Reading a nanobody interface on a bacterial helicase

The surface this nanobody covers is a patch of short strands and connecting loops, mixing hydrophobic and charged side chains. It belongs to ATP-dependent DNA helicase II from Actinomycetota, and the target sequence may be just one domain of that protein.

Target: MKPRASGQRRVIPGSPFNVPDPGPGESYDIDDQVVHDRHGLGRVIEKTGDHEVVVNFGSTCRRIPLPSTKLTKL

Starting nanobody: QVQLQESGGGLVQPGGSLRLSCAASGRIFSNYAMSWFRQAPGKEREFVATALQSGDNTFYADSVQGRFTVSRDNAKNTVYLQMNSLKPEDTAVYYCAINEFPSRRTIGVYWGQGTQVTVSS

Structure prediction before any mutation:
């Protein structure tokens, strides 16, 4: 693990480029049980590096780009 | 074969409460997660809440957290959704769903027929 230097930058009001890069999101593995804010309970069935998972929600499978604020590992 | 029957929907004023029920028949579903979804006109069906098989583990969509409570009575094969502090944006057809725990190759999802909830002045 590599600590970031202070994650805050001087903020210029109204400028979106001052927002820090998102850090690494939650890490997911195949077979993890997850819940999605819109799609409900699912299981990770595929993983493409750290950029995307495929989740089987039962009636549908969906590709979810990572990181995602809508996905929670159980 | 599983049949799900939702009930308890209706018309209610903003700030009111309703309690939905979903009775399952055709199998004992204590080994299954039970979920509520909703669909408003012109929108995709969206997750509302889930109770895992023990009933102690519950999860909610952000939009209903703190207002809705999912519970289950495994002896009656029934899941409930207590909806408090209802808002017009909660207007939708509410569906019950039963999930077998997902596997890599198959996930069984069974849906009810839905019950209408309308929140309007």
């Amino acid at each position: 693990m590599k600590p970031r230097a202070s994650g805050q930058r001087r903020v210029i009001p109204g400028s979106p480029f001052n927002v820090p890069d998102p850090g690494p999101g939650e890490s997911y593995d195949i077979d993890d049980q997850v819940v999605h804010d819109r799609h409900g309970l699912g299981r990770v069935i595929e993983k493409t590096g750290d950029h995307e998972v495929v989740v089987n929600f039962g009636s549908t499978c969906r590709r979810i780009p990572l990181p995602s604020t809508k996905l929670t590992k159980l | 074969q599983v049949q799900l029957q939702e009930s308890g929907g209706g018309l209610v004023q903003p700030g009111g409460s309703l309690r939905l029920s979903c009775a399952a028949s055709g199998r004992i579903f204590s080994n299954y997660a039970m979920s509520w979804f909703r669909q408003a006109p012109g929108k995709e069906r969206e997750f509302v809440a889930t109770a895992l098989q023990s009933g102690d583990n519950t999860f909610y969509a952000d939009s209903v957290q703190g207002r809705f409570t999912v519970s289950r009575d495994n002896a009656k094969n029934t899941v409930y959704l207590q909806m408090n502090s209802l808002k017009p944006e909660d207007t939708a057809v509410y569906y019950c769903a039963i999930n077998e725990f997902p596997s890599r190759r198959t996930i069984g999802v069974y849906w009810g027929q839905g019950t209408q909830v309308t929140v309007s002045s």

All structures and binding effects here are computed estimates, and none has been checked by experiment. Numbering is sequential along each chain and follows no antibody scheme. Residues belong to the nanobody unless marked as the target's.

At the start, framework Phe47 lies across target Val35 and Asp37 through Gly40, Phe59 in CDR2 meets target Val35 and Leu74, and CDR3 reaches target Asp31, Leu41 and Gly58. Each step mutates the current lead, initially the starting nanobody, and is compared with it.

Step 1. Q: What does Ala33→Pro/Leu52→Met/Asn57→Arg/Val109→Ile do? A: It is predicted to improve binding and becomes the current lead. In CDR1, Pro33 rests against target Leu41, which alanine only grazed. In CDR2, Met52 keeps leucine's contact with that residue, and Arg57 newly brushes target Leu74. In CDR3, Ile109 sits against target Gly58 as valine did. Fuller cover of the hydrophobic Leu41 may help, though no single mutation can be credited.

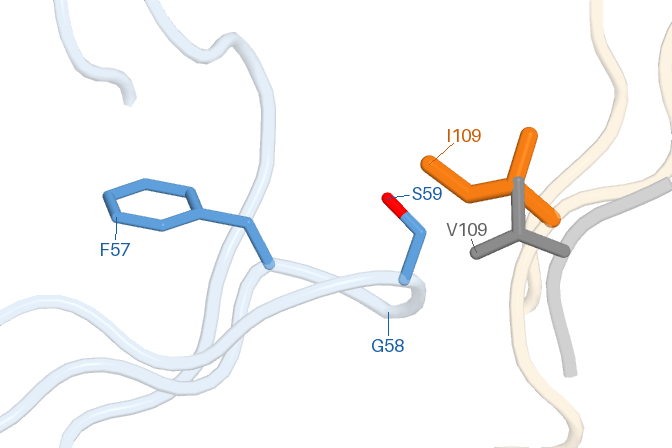
Val109→Ile beside target Phe57, Gly58 and Ser59, with the old side chain gray, the new one orange and target residues blue. Here and below, any dashes link polar atoms that lie close in one sampled model; some don't hold up in repeat predictions, and the text doesn't count them.

Step 2. Q: How does Ser35→Arg/Phe59→Leu/Asn99→Arg/Gly108→Gln fare? A: It comes out far behind in the prediction and is dropped. The variant cannot be placed reliably, so its contacts are unknown. Arginine at CDR3 position 99 may suit the neighboring target Leu41 poorly, and Leu59 removes the ring that met target Val35 and Leu74. Enlarging Ser35 in CDR1 and Gly108 in CDR3 could add crowding.

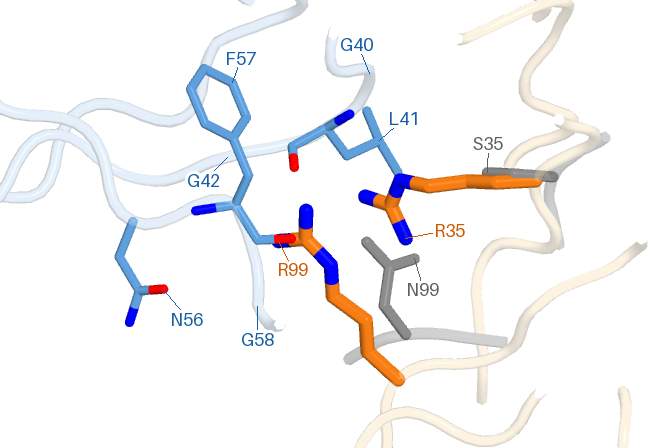
Asn99→Arg/Ser35→Arg, laid onto the earlier design's pose, near target Leu41, Phe57 and Gly58.

Step 3. Q: What follows from Ser35→Asn/Asn99→Tyr? A: The pair is predicted to weaken binding and is not kept. Tyr99 contacts target Leu41 as asparagine did, and Asn35 now grazes it, but Phe101 in CDR3 leaves it for target Arg43. The larger residues may displace that ring, and a new salt bridge from framework Asp62 to target Lys70 apparently does not compensate.

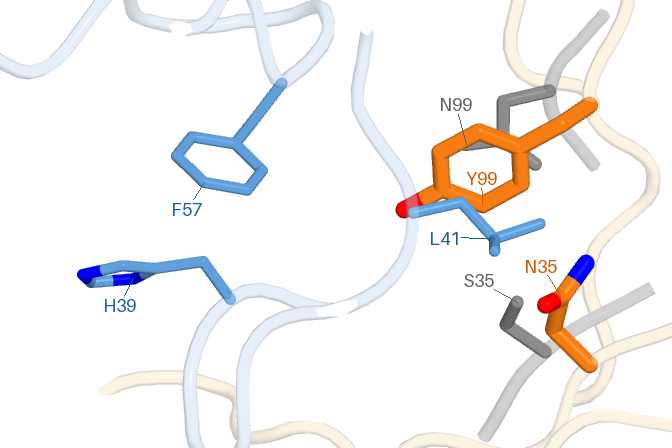
Asn99→Tyr/Ser35→Asn with target His39, Leu41 and Phe57.

Step 4. Q: What is the effect of Ser35→Met/Ile109→Trp? A: It is computed to be strongly unfavorable, so the lead stands. No trustworthy binding geometry emerges. Ser35 had no steady contact, while Ile109 lay against target Gly58. A glycine lets a partner approach the backbone closely, so tryptophan may be too bulky there, but methionine could also be responsible.

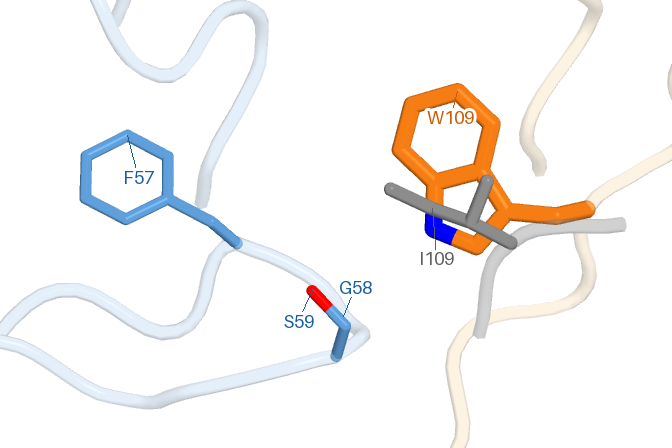
Ile109→Trp beside target Phe57, Gly58 and Ser59.

Step 5. Q: Where does Phe59→Val/Ile109→Asn leave the design? A: Far behind in the prediction, and both mutations are discarded. Val59 still reaches target Leu74 but loses target Val35. Asn109 trades the contact with target Gly58 for a hydrogen bond to the backbone of target Phe57. The whole nanobody shifts, suggesting that one or both hydrophobic contacts help hold it in place.

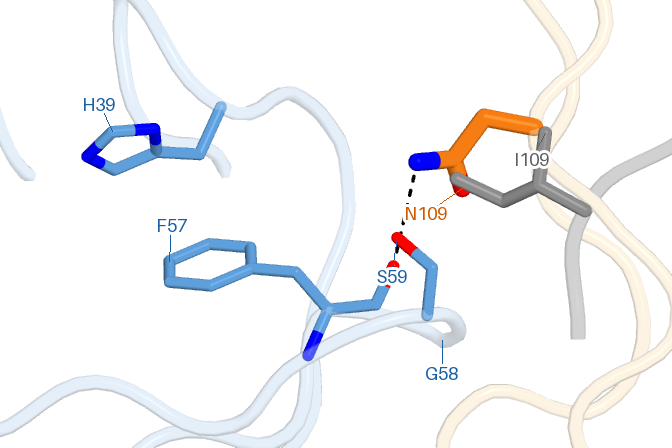
Ile109→Asn with target His39, Phe57, Gly58 and Ser59.

Step 6. Q: What happens with Arg57→Met/Phe101→Gly/Ser103→Phe/Ile109→Leu? A: The set is predicted to impair binding and is rejected. Gly101 gives up the ring's contacts with target Gln33 and Leu41, and Phe103 loses serine's backbone hydrogen bond to target Arg43. Met57 leaves target Leu74, while Leu109 only skims target Phe57 and Gly58. The cost plausibly comes from this general loosening.

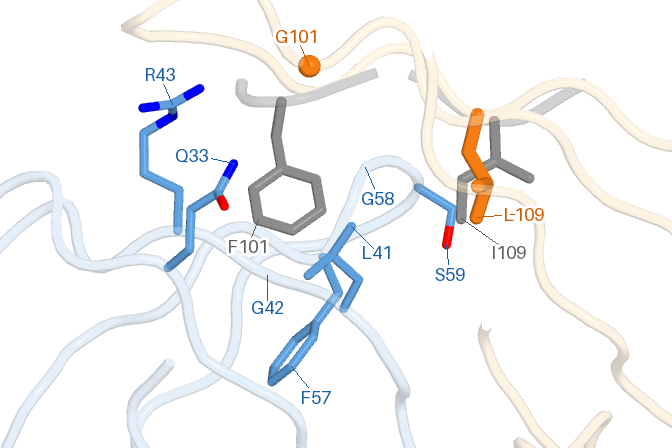
Phe101→Gly/Ile109→Leu with target Gln33, Leu41, Arg43 and Gly58.

Step 7. Q: How does Ile28→Asp/Asn99→His/Ser103→Thr compare? A: It comes out ahead in the prediction and takes over as the current lead. His99 keeps the contact with target Leu41, where a compact ring may fit better than asparagine or tyrosine. Thr103 only grazes target Arg43, losing the hydrogen bond, while Ile107 in CDR3 gains contact with target Asn56. Position 28 in CDR1 has no steady contact before or after. The contacts do not clearly explain the gain.

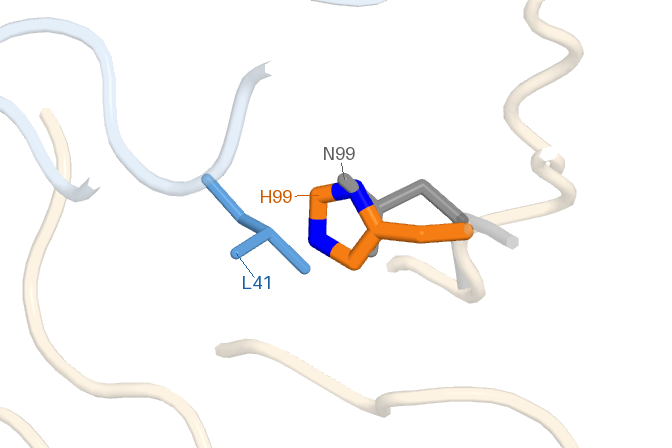
Asn99→His next to target Leu41.

Step 8. Q: What does Met52→Leu/His99→Asn change? A: Restoring these starting residues is predicted to be harmful, so the lead is unchanged. Met52 now spans target Leu41 and Leu74, whereas the shorter, branched leucine just brushes Leu41. Asn99 still meets target Leu41. This supports methionine and histidine as a pair without separating their contributions.

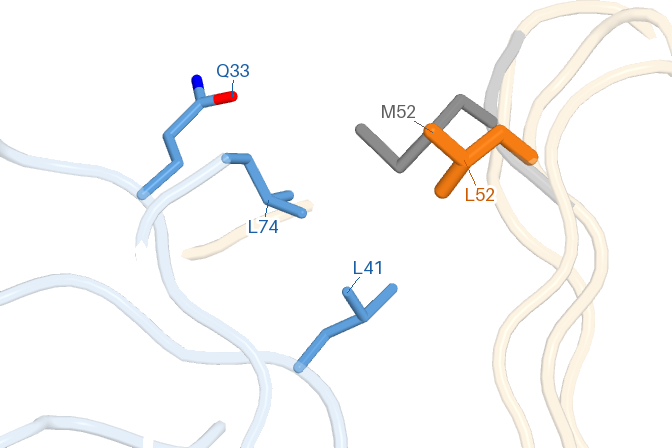
Met52→Leu with target Gln33, Leu41 and Leu74.

Step 9. Q: What comes of Met52→Gly/Arg57→Val/Thr103→Asn/Ile107→Val? A: The prediction puts it behind, and it is set aside. Gly52 loses both target leucines, and Val57 loses target Leu74. Asn103 restores a backbone hydrogen bond to target Arg43, and Val107 adds target Phe57 to its contacts with target Asn56 and Gly58. Uncovering the leucines seems to outweigh those additions.

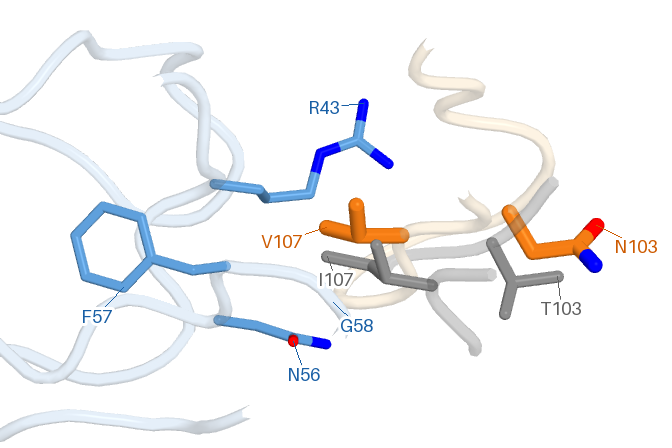
Ile107→Val/Thr103→Asn with target Arg43, Asn56, Phe57 and Gly58.

Step 10. Q: What is the outcome of Gln53→Glu/Pro102→Ile? A: The pair is predicted to strengthen binding and is carried forward as the current lead. Neither position, 53 in CDR2 or 102 in CDR3, steadily contacts the target before or after. Nearby, however, Thr103 gains a backbone hydrogen bond to target Arg43, and Arg105 settles against target Ile45 and hydrogen-bonds to its backbone. Replacing the rigid proline may let CDR3 adjust, although Glu53 could contribute too.

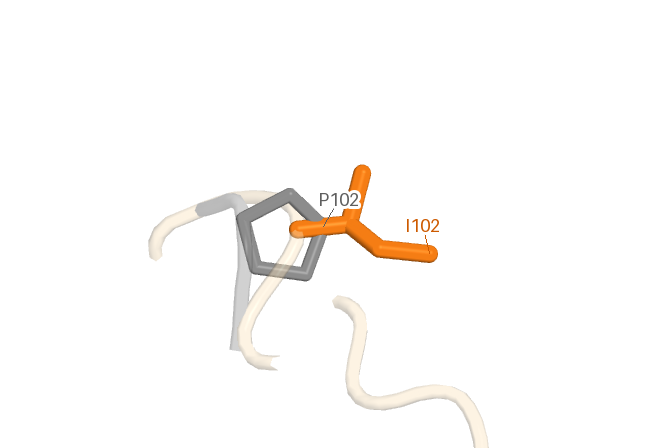
Pro102→Ile, with no target residue close enough to be drawn.

Step 11. Q: How does Met52→Leu/Arg57→Ile/His99→Asn perform? A: It is predicted to be very harmful and is not adopted. Leu52 loses target Leu41 and only skims target Leu74, which Ile57 no longer reaches. Asn99 stays against target Leu41, but Thr103 loses its hydrogen bond and Arg105 no longer rests on target Ile45. As in step 8, thinner cover of the leucines is a plausible cause.

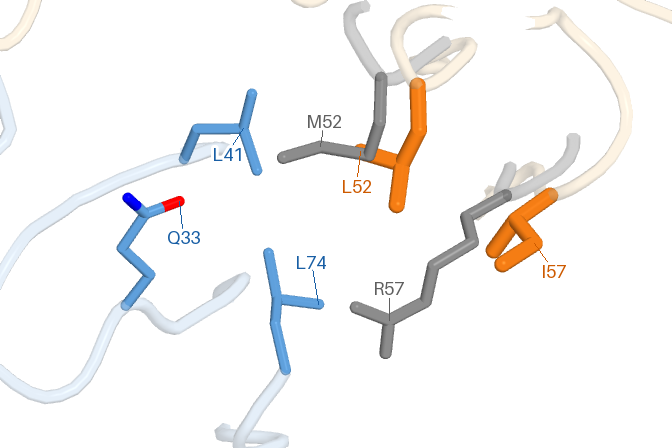
Met52→Leu/Arg57→Ile with target Gln33, Leu41 and Leu74.

Step 12. Q: What results from Arg57→Phe/Phe101→Trp/Ile109→Arg? A: Binding is predicted to weaken sharply, and the lead stays. Phe57 misses target Leu74. Trp101 keeps target Leu41 and Arg43 but swaps target Gln33 for Gly42. Arg109, like asparagine earlier, exchanges the target Gly58 contact for a hydrogen bond to the target Phe57 backbone. Met52 also loses target Leu41, and framework Glu46 its salt bridge to target Arg38, so the larger side chains may disturb the overall fit.

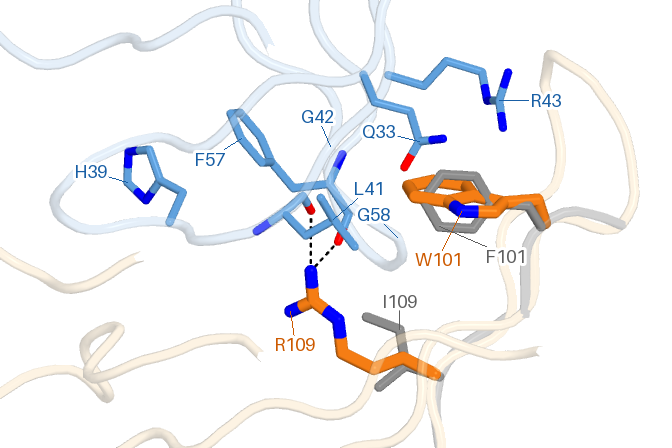
Phe101→Trp/Ile109→Arg with target Gln33, Leu41, Arg43 and Phe57.

Step 13. Q: What does Phe59→Tyr/Arg104→Lys/Arg105→Asn do? A: It is predicted to be harmless but no better, so it is not kept. Tyr59 preserves the aromatic contact with target Val35 and Leu74. In CDR3, Lys104 loses arginine's salt bridge to target Asp31. Asn105 loses target Ile45 and a salt bridge to target Glu46, retaining a backbone hydrogen bond to target Asn56. These salt bridges may contribute little, as is common where water competes for the charges.

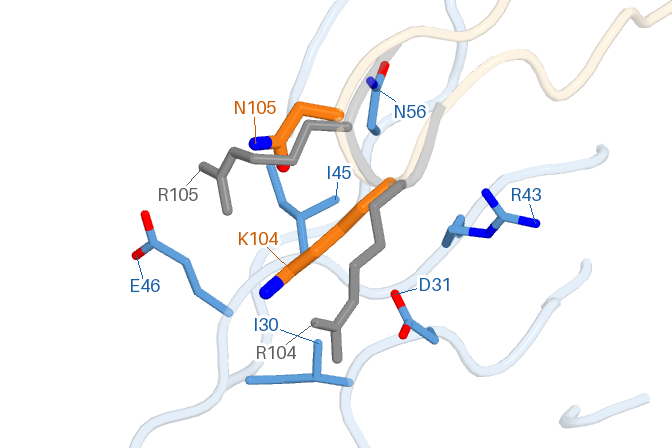
Arg104→Lys/Arg105→Asn with target Asp31, Ile45, Glu46 and Asn56.

Step 14. Q: How does Arg57→His/Thr106→Arg/Ile109→Pro turn out? A: The combination is computed to be highly unfavorable and is dropped. His57 loses the light contact with target Leu74, and Arg106 in CDR3 loses threonine's with target Asn56. Pro109 merely skims target Phe57 through Ser59. Contacts made by Met52, Thr103 and Arg104 also disappear, perhaps because proline constrains the base of CDR3.

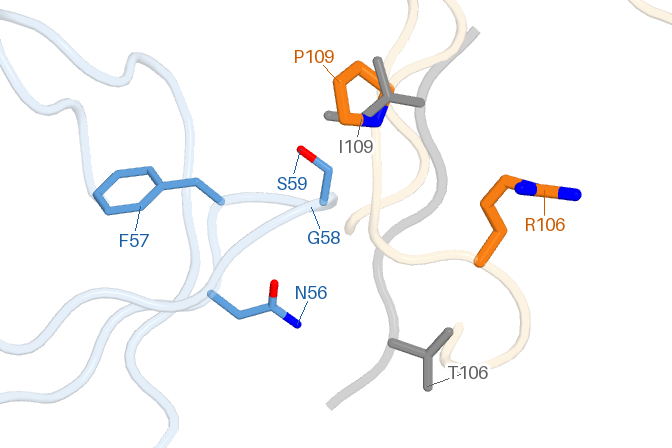
Ile109→Pro/Thr106→Arg with target Asn56, Phe57, Gly58 and Ser59.

Step 15. Q: What follows from Arg104→Ser/Ile109→Phe? A: It is predicted to impair binding, leaving the lead in place. Ser104 replaces the salt bridge to target Asp31 with a hydrogen bond. Phe109 covers target Ser59 as well as Gly58, while Thr103 loses its bond to target Arg43. Since step 13 tolerates losing that salt bridge, the bulky ring is the likelier cause, though it is not isolated.

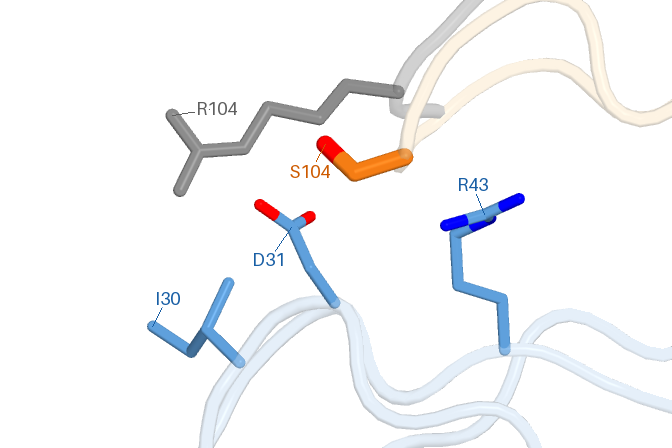
Arg104→Ser with target Ile30, Asp31 and Arg43.

Step 16. Q: What is the effect of Thr50→Tyr/Met52→Glu/Phe101→Gln/Arg105→Phe? A: It comes out far behind in the prediction and is rejected. In CDR2, Tyr50 reaches both target leucines where threonine only grazed Leu41, but charged Glu52 contacts neither. Gln101 hydrogen-bonds to target Arg43 while abandoning target Gln33 and Leu41. Phe105 stays against target Ile45 but cannot form the salt bridge to target Glu46. Polar replacements at 52 and 101 probably suit this hydrophobic patch poorly.

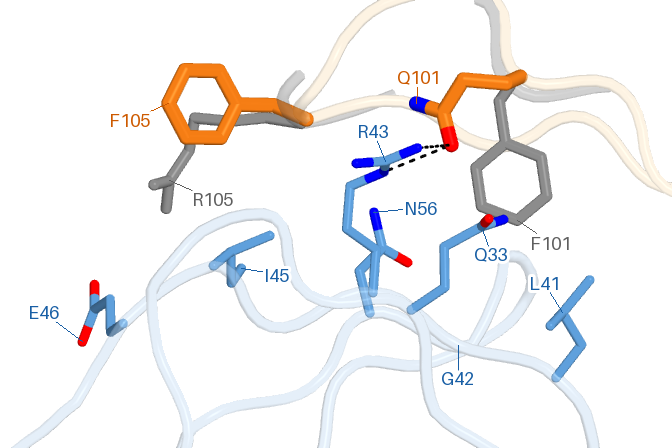
Arg105→Phe/Phe101→Gln with target Leu41, Arg43, Ile45 and Glu46.

The best design overall is the lead from step 10, which combines the mutations of steps 1, 7 and 10. It comes out far ahead of the start in the prediction, with a confidently modeled interface.

Final nanobody: QVQLQESGGGLVQPGGSLRLSCAASGRDFSNYPMSWFRQAPGKEREFVATAMESGDRTFYADSVQGRFTVSRDNAKNTVYLQMNSLKPEDTAVYYCAIHEFITRRTIGIYWGQGTQVTVSS

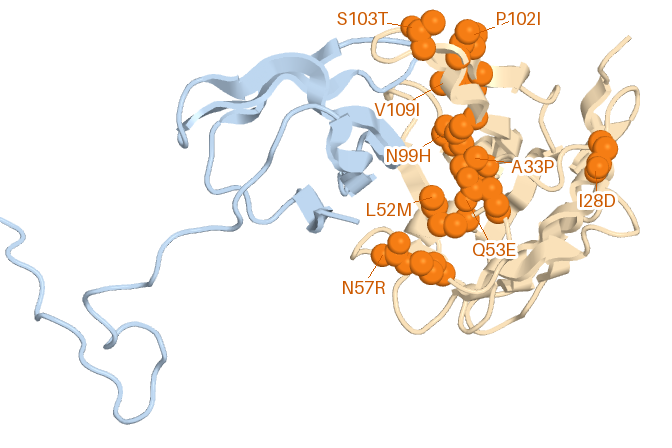
The whole final complex, with the target pale blue, the nanobody pale orange and side chains that differ from the start as orange spheres.

On this target, the predictions favor close, largely nonpolar cover of target Leu41 and Leu74. Pro33, Met52, His99 and Phe101 surround the first, while Met52 and an aromatic residue at 59, phenylalanine or tyrosine, cover the second. Medium-sized aliphatic side chains at 107 and 109 suit target Gly58, with isoleucine at both in the best design. Framework Phe37 meets target His39 and Phe47 lies along the surrounding stretch, though neither is tested by mutation. The salt bridges from positions 104 and 105 appear replaceable.

The predictions disfavor variants that enlarge Ser35, shorten or charge position 52, replace Arg57 or Phe101, or put bulky, polar or proline residues at 109. Each of these changes comes with others, so the individual preferences remain inferences. Above all, the models argue against giving up hydrophobic fit for an extra hydrogen bond.